Biochemist: The target is a PIN domain-containing protein from Alcaligenaceae: MIYMLDTNAVSNAAMNRGKVRETMLGHSPSNIFVSNIVLAELMYGFAKKSRPTLQATAEALLSTMTVLDWDDSVSDVYPAFRVGIEAKGRSLSYMDMLIAAHAHSIGAILVSSDAGMHNALADNVVDWY

The starting binder is an antibody Fv: VH: QVQLVQSGAEVAKPGTSVKLSCKASGYGFSFKFYQWVKQRPGQGLEWIGTILGNNQFKGYAQKFQGKATLTADKSSKTVYMHLSSLASEDSAVYYCARLSFNSPDDMEYWGQGTSVTVSS VL: DIVMTQSHLSMSTSLGDPVSITCKASQDIGEDLAWYQQKPGQSPRRLIYSASNRDIGVPDRFTGSGAGTDFTFTISSVQAEDLAVYYCQQEDLRLSTFGGGTKLEIK

Folding the sequences together gives this model.
Amino acid sequence: MIYMLDTNAVSNAAMNRGKVRETMLGHSPSNIFVSNIVLAELMYGFAKKSRPTLQATAEALLSTMTVLDWDDSVSDVYPAFRVGIEAKGRSLSYMDMLIAAHAHSIGAILVSSDAGMHNALADNVVDWY
Amino acid sequence: QVQLVQSGAEVAKPGTSVKLSCKASGYGFSFKFYQWVKQRPGQGLEWIGTILGNNQFKGYAQKFQGKATLTADKSSKTVYMHLSSLASEDSAVYYCARLSFNSPDDMEYWGQGTSVTVSS
Amino acid sequence: DIVMTQSHLSMSTSLGDPVSITCKASQDIGEDLAWYQQKPGQSPRRLIYSASNRDIGVPDRFTGSGAGTDFTFTISSVQAEDLAVYYCQQEDLRLSTFGGGTKLEIK
Repeated sequence: MIYMLDTNAVSNAAMNRGKVRETMLGHSPSNIFVSNIVLAELMYGFAKKSRPTLQATAEALLSTMTVLDWDDSVSDVYPAFRVGIEAKGRSLSYMDMLIAAHAHSIGAILVSSDAGMHNALADNVVDWY
Repeated sequence: QVQLVQSGAEVAKPGTSVKLSCKASGYGFSFKFYQWVKQRPGQGLEWIGTILGNNQFKGYAQKFQGKATLTADKSSKTVYMHLSSLASEDSAVYYCARLSFNSPDDMEYWGQGTSVTVSS
Repeated sequence: DIVMTQSHLSMSTSLGDPVSITCKASQDIGEDLAWYQQKPGQSPRRLIYSASNRDIGVPDRFTGSGAGTDFTFTISSVQAEDLAVYYCQQEDLRLSTFGGGTKLEIK
């Protein structure tokens, strides 16, 4: 199994909330990914509200994982992915749709506690909280 | 229909190098993972390394660090393996495979293998 | 590197009988294990991924089980076409390893 963490999953791991960090450390870091979109959301959150100890912890965790760039290969699958979700009467925010499509592109299970992600992705999402 | 077509057999002298290719058909090359596997005559499978088709991810077995180099070319949908400083123990069949993970609609595909013979 | 050990180099069985092949990891690998079949003169074929999931087109007689360090591959009713070498593989994308293989012979 390979996994991609959403923004809240990374934040919860950094804060040691729920079982997110414990579960993450139970998997090989080689099989854990983060979208550069998630990196951008994390960095925005730290620019908006200074949390230097939390930011250092989050950066240390991210250094153990692989950050993948959302590139034109994800653009090639994004239209069909989004149409497929919308055809089932489901929706995501634009940012969540980009993150979900990135996980889908590489065949990863998305790690998320977001109810909208679980509704949209069914078996392709897991909650480590 | 996905197919992986590997380059033809190689005969090489010790100390030289060879570049093997693995051409994918079908869609999705850039976001698929590919592995390379070595098999010497009468022996088991050895994992060499894994590469993502957009070059954003590479991993190598410790034994093959410095021996094998993986690259991918999106425009030709081809994964390459460069083997350097060839020796007799490098004589083997080399397979490439496109990996599949959490999708019941997608399967793992293997190339036909490329024979490399290193002779003095 | 994680060592994957298949304790039997070969096993003999009769047509229609069950057979189980074992694989042991030197460290806890969760469920990140695949099983491969290689028939003489052919490329390997993945049968099982993530310890227990059958790949597309793999017959129901092939099953996998286990987690952590101890894994089992079972053929519930061996058929003539099952003559092959069977390998386990630890599915770490940066540092994968294969087991040594178990040759299945049919009496």

Where do they meet?

Structural biologist: The heavy chain (HC) covers target strand residues Ile2, Phe33 and Leu68, the loop at Asp69, and helical residues around Ser73 and Ser105. The light chain (LC) meets the target's N-terminus and its Ser28 to Asn31 loop. Numbering is sequential along each chain. All structures and outcomes here are computed predictions, not measurements.

Biochemist: In CDR-L3, LC Leu93 rests against target Ile2 and Phe33, its backbone hydrogen-bonding to Asn31. LC Arg94 touches target Ser30 and bonds to Thr66. Is LC L93D/R94K harmful or helpful?

Structural biologist: Very harmful, the prediction suggests, and no reliable pose emerges. A carboxylate probably suits that hydrophobic patch poorly, but either mutation could be responsible.

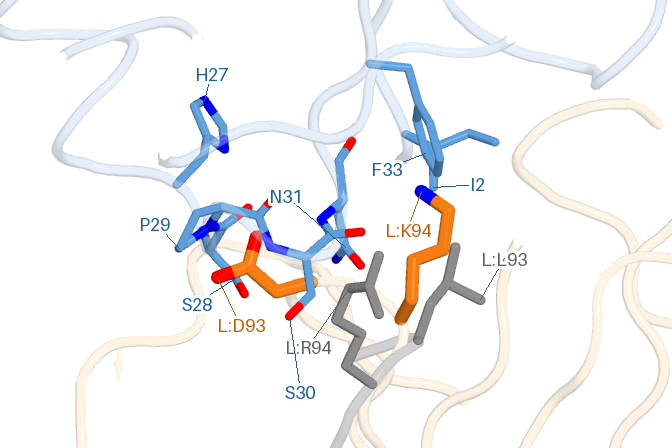
LC L93D/R94K overlaid on the parent's pose near target Ile2, Ser30, Asn31 and Phe33, with old side chains gray, new ones orange and target residues blue. Only one of the repeated predictions is pictured each time, with dashes for its possible hydrogen bonds; the discussion ignores those that don't recur across predictions.

Biochemist: HC Phe57, in CDR-H2, contacts target Phe33 and Thr66, while LC Gly30, in CDR-L1, has no steady partner. True or false: HC F57L with LC G30L strengthens binding.

Structural biologist: True, predicted binding improves, and this candidate becomes the parent. HC Leu57 keeps target Phe33, and LC Leu30 reaches target His27. HC Ser30 gains a hydrogen bond to target Ser73, while HC Gln56 meets target Leu68 and trades its Asp71 bond for one to Asp69. The fit may be closer, though neither mutation can take sole credit.

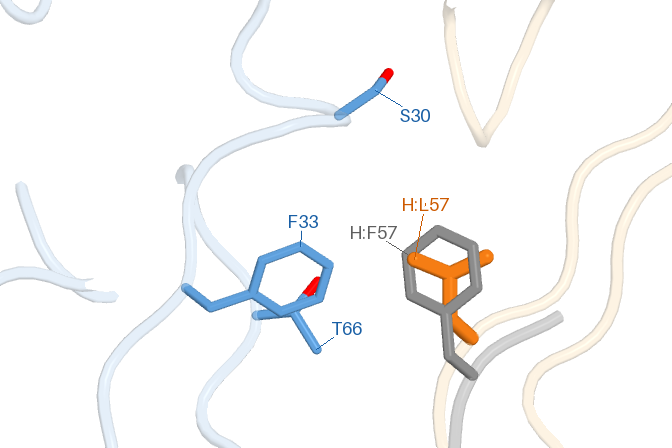
HC F57L beside target Ser30, Phe33 and Thr66.

Biochemist: HC Gln56 now lies against target Leu68 and Asp69, bonding to the latter's backbone and side chain. Does HC Q56G show enhanced affinity over the parent?

Structural biologist: No, predicted affinity is greatly diminished, with no dependable pose. Glycine removes the amide that probably anchors CDR-H2 to this target loop.

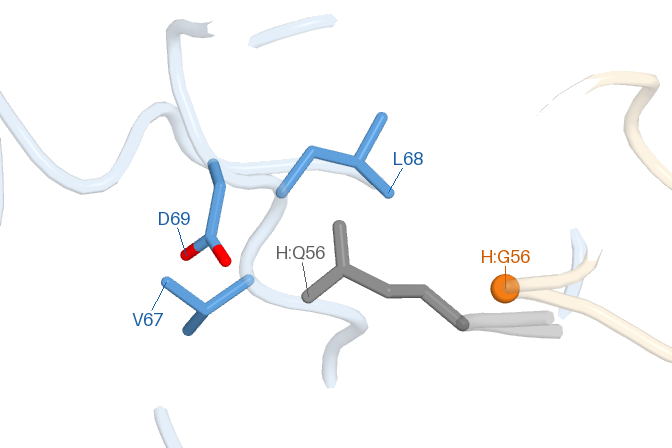
HC Q56G beside target Val67, Leu68 and Asp69.

Biochemist: Nearby, HC Leu52 only grazes target Leu68. Can you tell me whether HC L52E improves or worsens binding?

Structural biologist: It worsens predicted binding sharply, leaving the pose uncertain. Partly burying a charge beside a leucine is probably costly, however light the original contact.

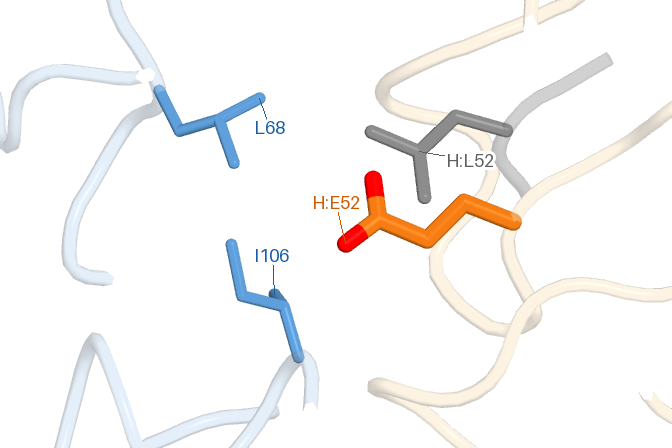
HC L52E beside target Leu68 and Ile106.

Biochemist: HC Phe31, in CDR-H1, sits against target Ser73 and Ser105. Tell me whether HC F31V binds better or worse than the parent.

Structural biologist: Better, as modelled, so it becomes the parent. Valine keeps those contacts and adds target Ile106, although HC Tyr27 loses target Val77. A smaller residue may settle between these helices more easily than a ring.

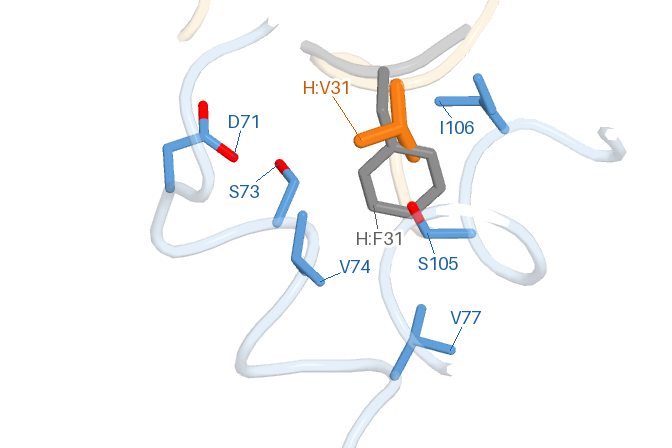
HC F31V among target Ser73, Val74, Ser105 and Ile106.

Biochemist: LC Leu30 touches target His27, and LC Leu93 still meets target Ile2, Asn31 and Phe33. How does LC L30V/L93M change affinity?

Structural biologist: It probably leaves it unchanged, by prediction, so the parent stays. Methionine preserves leucine's contacts, valine skims target Gly26 and His27, and LC Asp32 gains a bond to target Asn31. Another flexible hydrophobic residue seems acceptable at LC 93.

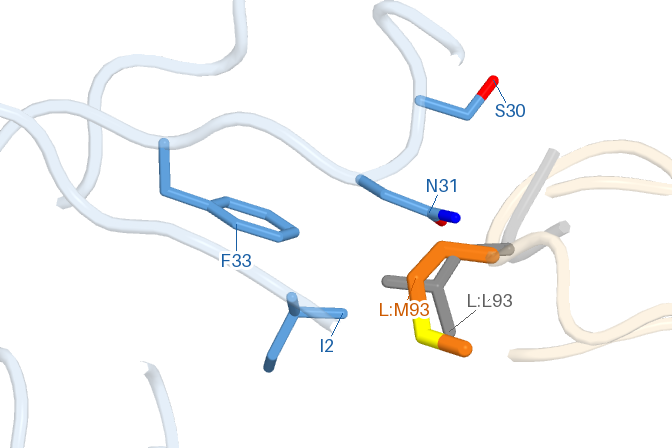
LC L93M beside target Ile2, Asn31 and Phe33.

Biochemist: HC Asn55, in CDR-H2, makes no lasting target contact. Is HC N55E harmful or helpful?

Structural biologist: Neither, apparently: computed binding is similar, and the mutation is not kept. Glutamate also finds no partner, so its charge presumably stays in water.

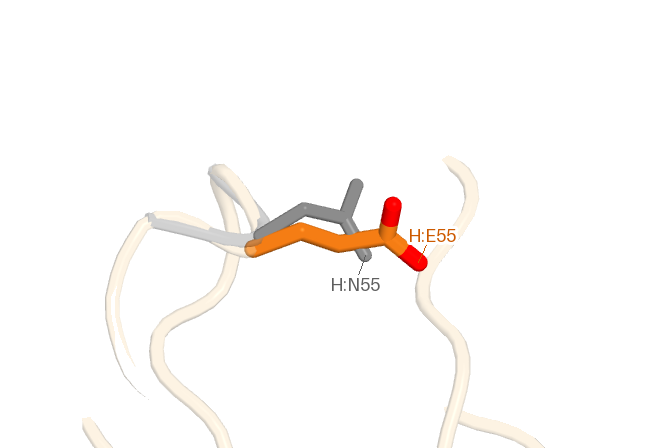
HC N55E, with no target residue close enough to draw.

Biochemist: HC Val31 contacts target Ser73, Ser105 and Ile106, and LC Leu30 contacts target His27. True or false: HC V31G with LC L30Y strengthens binding.

Structural biologist: False; predicted binding is essentially unchanged, and the parent stands. Glycine only brushes valine's partners, while tyrosine spreads over target Gly26, His27 and Ser28. Hydrogen bonds rearrange elsewhere, and HC Lys74 gains a salt bridge to target Asp76. Gains and losses may cancel, or both mutations may matter little.

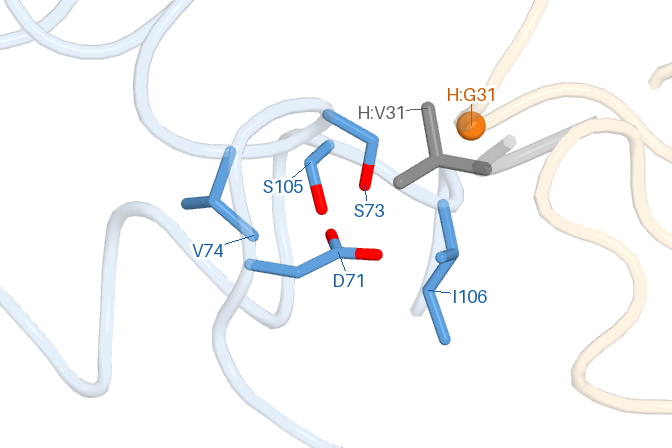
HC V31G among target Ser73, Ser105 and Ile106.

Biochemist: HC Asn54, in CDR-H2, just reaches target Asp71, and LC Asp92, in CDR-L3, hydrogen-bonds to target Ser28 and Ser30. Does HC N54H with LC D92H show enhanced affinity?

Structural biologist: No, it is predicted to be much diminished, and no pose is convincing. Losing the carboxylate that holds those serines is a plausible cause, though the HC mutation may contribute.

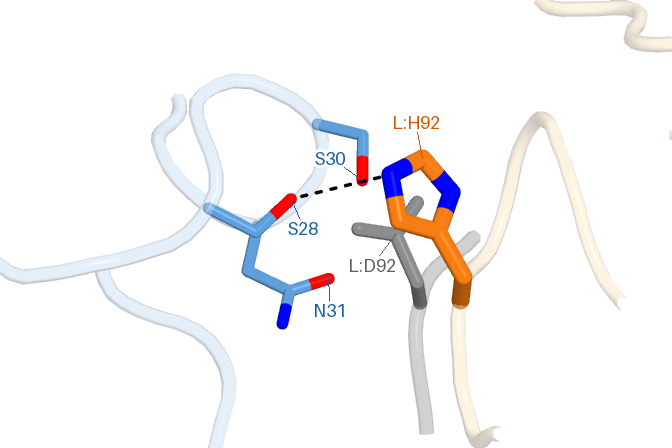
LC D92H beside target Ser28, Ser30 and Asn31.

Biochemist: HC Tyr27, in CDR-H1, now leans on target Asp76, and LC Ser50, in CDR-L2, on target Met1. Can you tell me whether HC Y27T with LC S50L improves or worsens binding?

Structural biologist: It worsens modelled binding. Leucine still touches target Met1 and HC Lys74 gains a bond to target Ser73, but threonine has no steady contact. The missing ring may be the cost, although the pair cannot be separated.

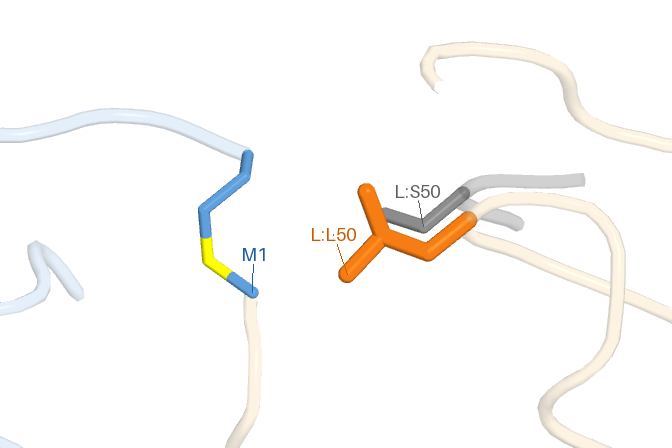
LC S50L beside target Met1.

Biochemist: LC L30A trims the leucine lying on target His27. Tell me whether it binds better or worse than the parent.

Structural biologist: Neither; predicted binding looks about equal, so leucine stays. Alanine grazes target Gly26, and LC Ser50 gains a bond to the backbone of target Met1. The contact with target His27 seems dispensable.

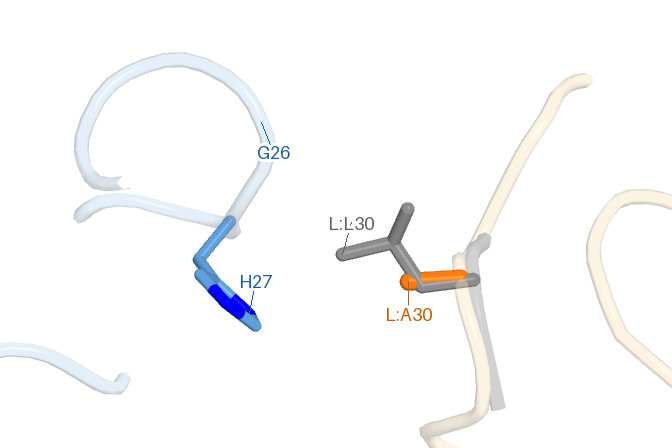
LC L30A beside target Gly26 and His27.

Biochemist: LC Arg94 touches target Ser30 and bonds to Thr66. How does LC R94Y change affinity?

Structural biologist: It is expected to lower it greatly. Yet tyrosine keeps those contacts, and HC Gln56 gains a bond to the backbone of target Val67, so the contacts don't explain the loss. Arginine's charge or flexibility may matter.

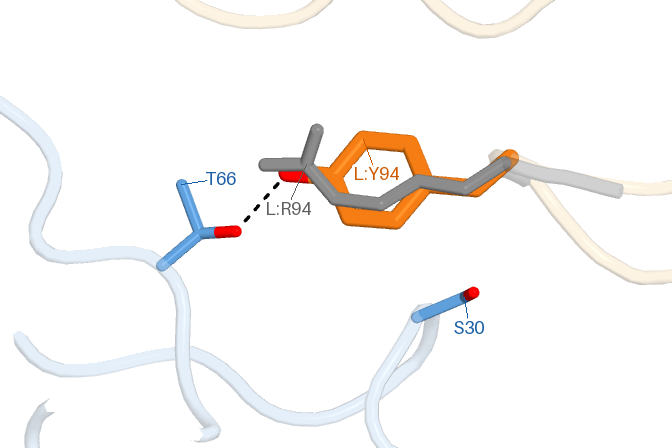
LC R94Y beside target Ser30 and Thr66.

Biochemist: LC D92E lengthens the acid that bonds to target Ser28 and Ser30. Is it harmful or helpful?

Structural biologist: Very harmful, according to the prediction. Glutamate contacts and bonds to target Ser28 but loses Ser30, while HC Gln56 again bonds to the backbone of target Val67. The charge is the same, so geometry probably matters here.

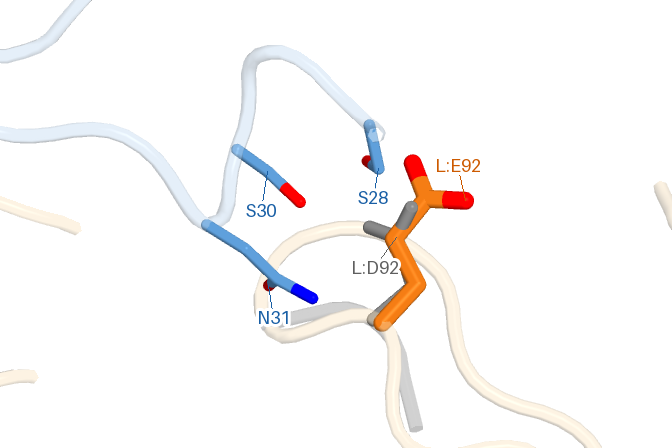
LC D92E beside target Ser28, Ser30 and Asn31.

Biochemist: True or false: LC D92Y, replacing that same serine-binding aspartate, strengthens binding.

Structural biologist: False; predicted binding gets weaker, though less than with glutamate. Tyrosine lies against target Ser28 without bonding to either serine. HC Phe101 reaches target Gly107 and the LC Leu93 backbone bonds to target Ser30, which may partly compensate.

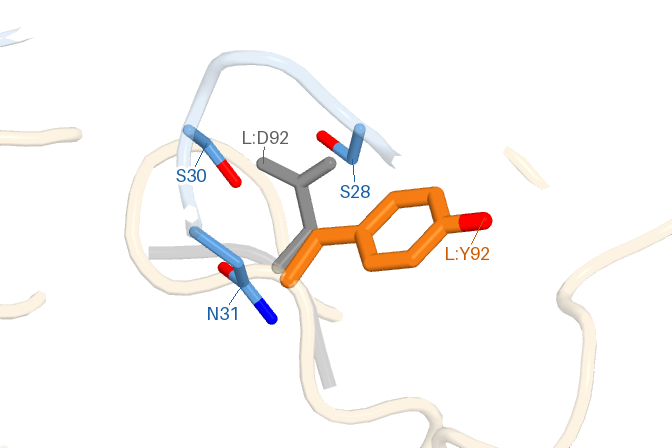
LC D92Y beside target Ser28, Ser30 and Asn31.

Biochemist: HC Ser30, in CDR-H1, hydrogen-bonds to target Ser73. Does HC S30G show enhanced affinity over the parent?

Structural biologist: Yes, predicted affinity is enhanced, making this the new parent. Glycine gives up the bond and hardly reaches target Ser73, so contacts don't account for the gain. Its backbone freedom might let the loop sit more comfortably.

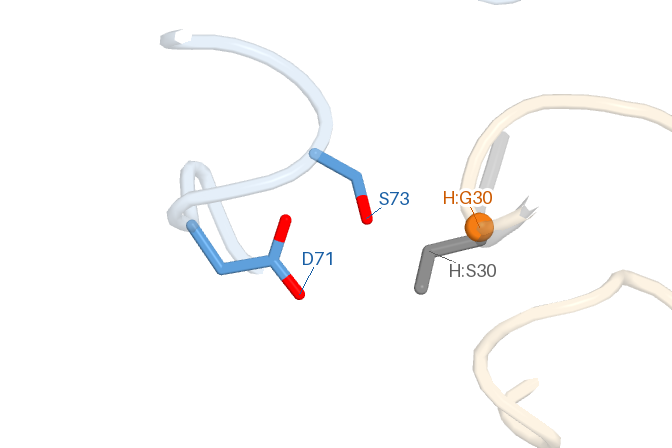
HC S30G beside target Asp71 and Ser73.

Biochemist: LC Leu30 still rests on target His27. Can you tell me whether LC L30Y alone improves or worsens binding?

Structural biologist: Neither; it looks neutral in the prediction and is not kept. Tyrosine covers target Gly26 and His27, and the bond to the backbone of target Met1 passes from LC Asp32 to LC Ser50. This position seems indifferent to side-chain size.

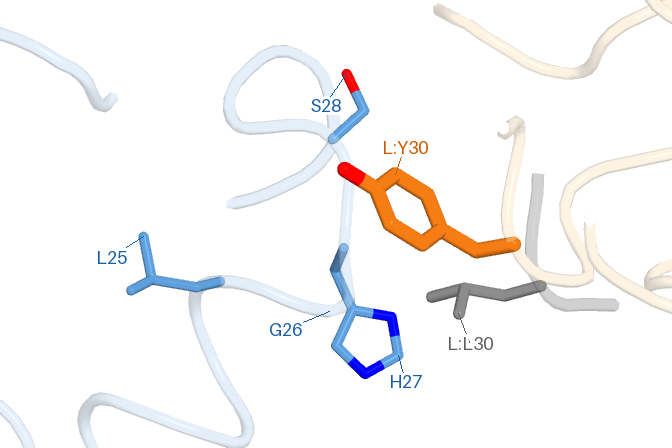
LC L30Y beside target Leu25, Gly26, His27 and Ser28.

Biochemist: Which design comes out best overall?

Structural biologist: The one carrying HC S30G/F31V/F57L and LC G30L, predicted to bind far better than the start, with a confidently modelled interface: VH: QVQLVQSGAEVAKPGTSVKLSCKASGYGFGVKFYQWVKQRPGQGLEWIGTILGNNQLKGYAQKFQGKATLTADKSSKTVYMHLSSLASEDSAVYYCARLSFNSPDDMEYWGQGTSVTVSS VL: DIVMTQSHLSMSTSLGDPVSITCKASQDILEDLAWYQQKPGQSPRRLIYSASNRDIGVPDRFTGSGAGTDFTFTISSVQAEDLAVYYCQQEDLRLSTFGGGTKLEIK

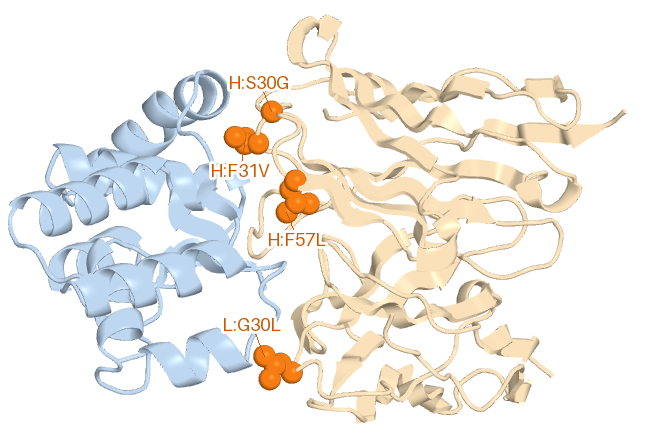
The final complex, with the target pale blue, the binder pale orange and side chains that differ from the start as orange spheres.

Biochemist: What does this target want from a binder?

Structural biologist: The predictions favor well-placed polar groups around a hydrophobic patch. Keep LC Asp92 for target Ser28 and Ser30, HC Gln56 for target Asp69, and LC Arg94 near target Thr66. Cover target Ile2, Phe33 and Leu68 with nonpolar side chains: leucine or methionine at LC 93, and leucine at HC 52 and 57, alongside the untested HC Phe33 and Phe101.

Against the helices they favor small residues, HC Gly30 and Val31, while LC 30 accepts alanine, leucine or tyrosine. They disfavor acids beside the hydrophobic patch, removing the HC Gln56 side chain, tyrosine at LC 94, and larger replacements for LC Asp92, even one that keeps its charge.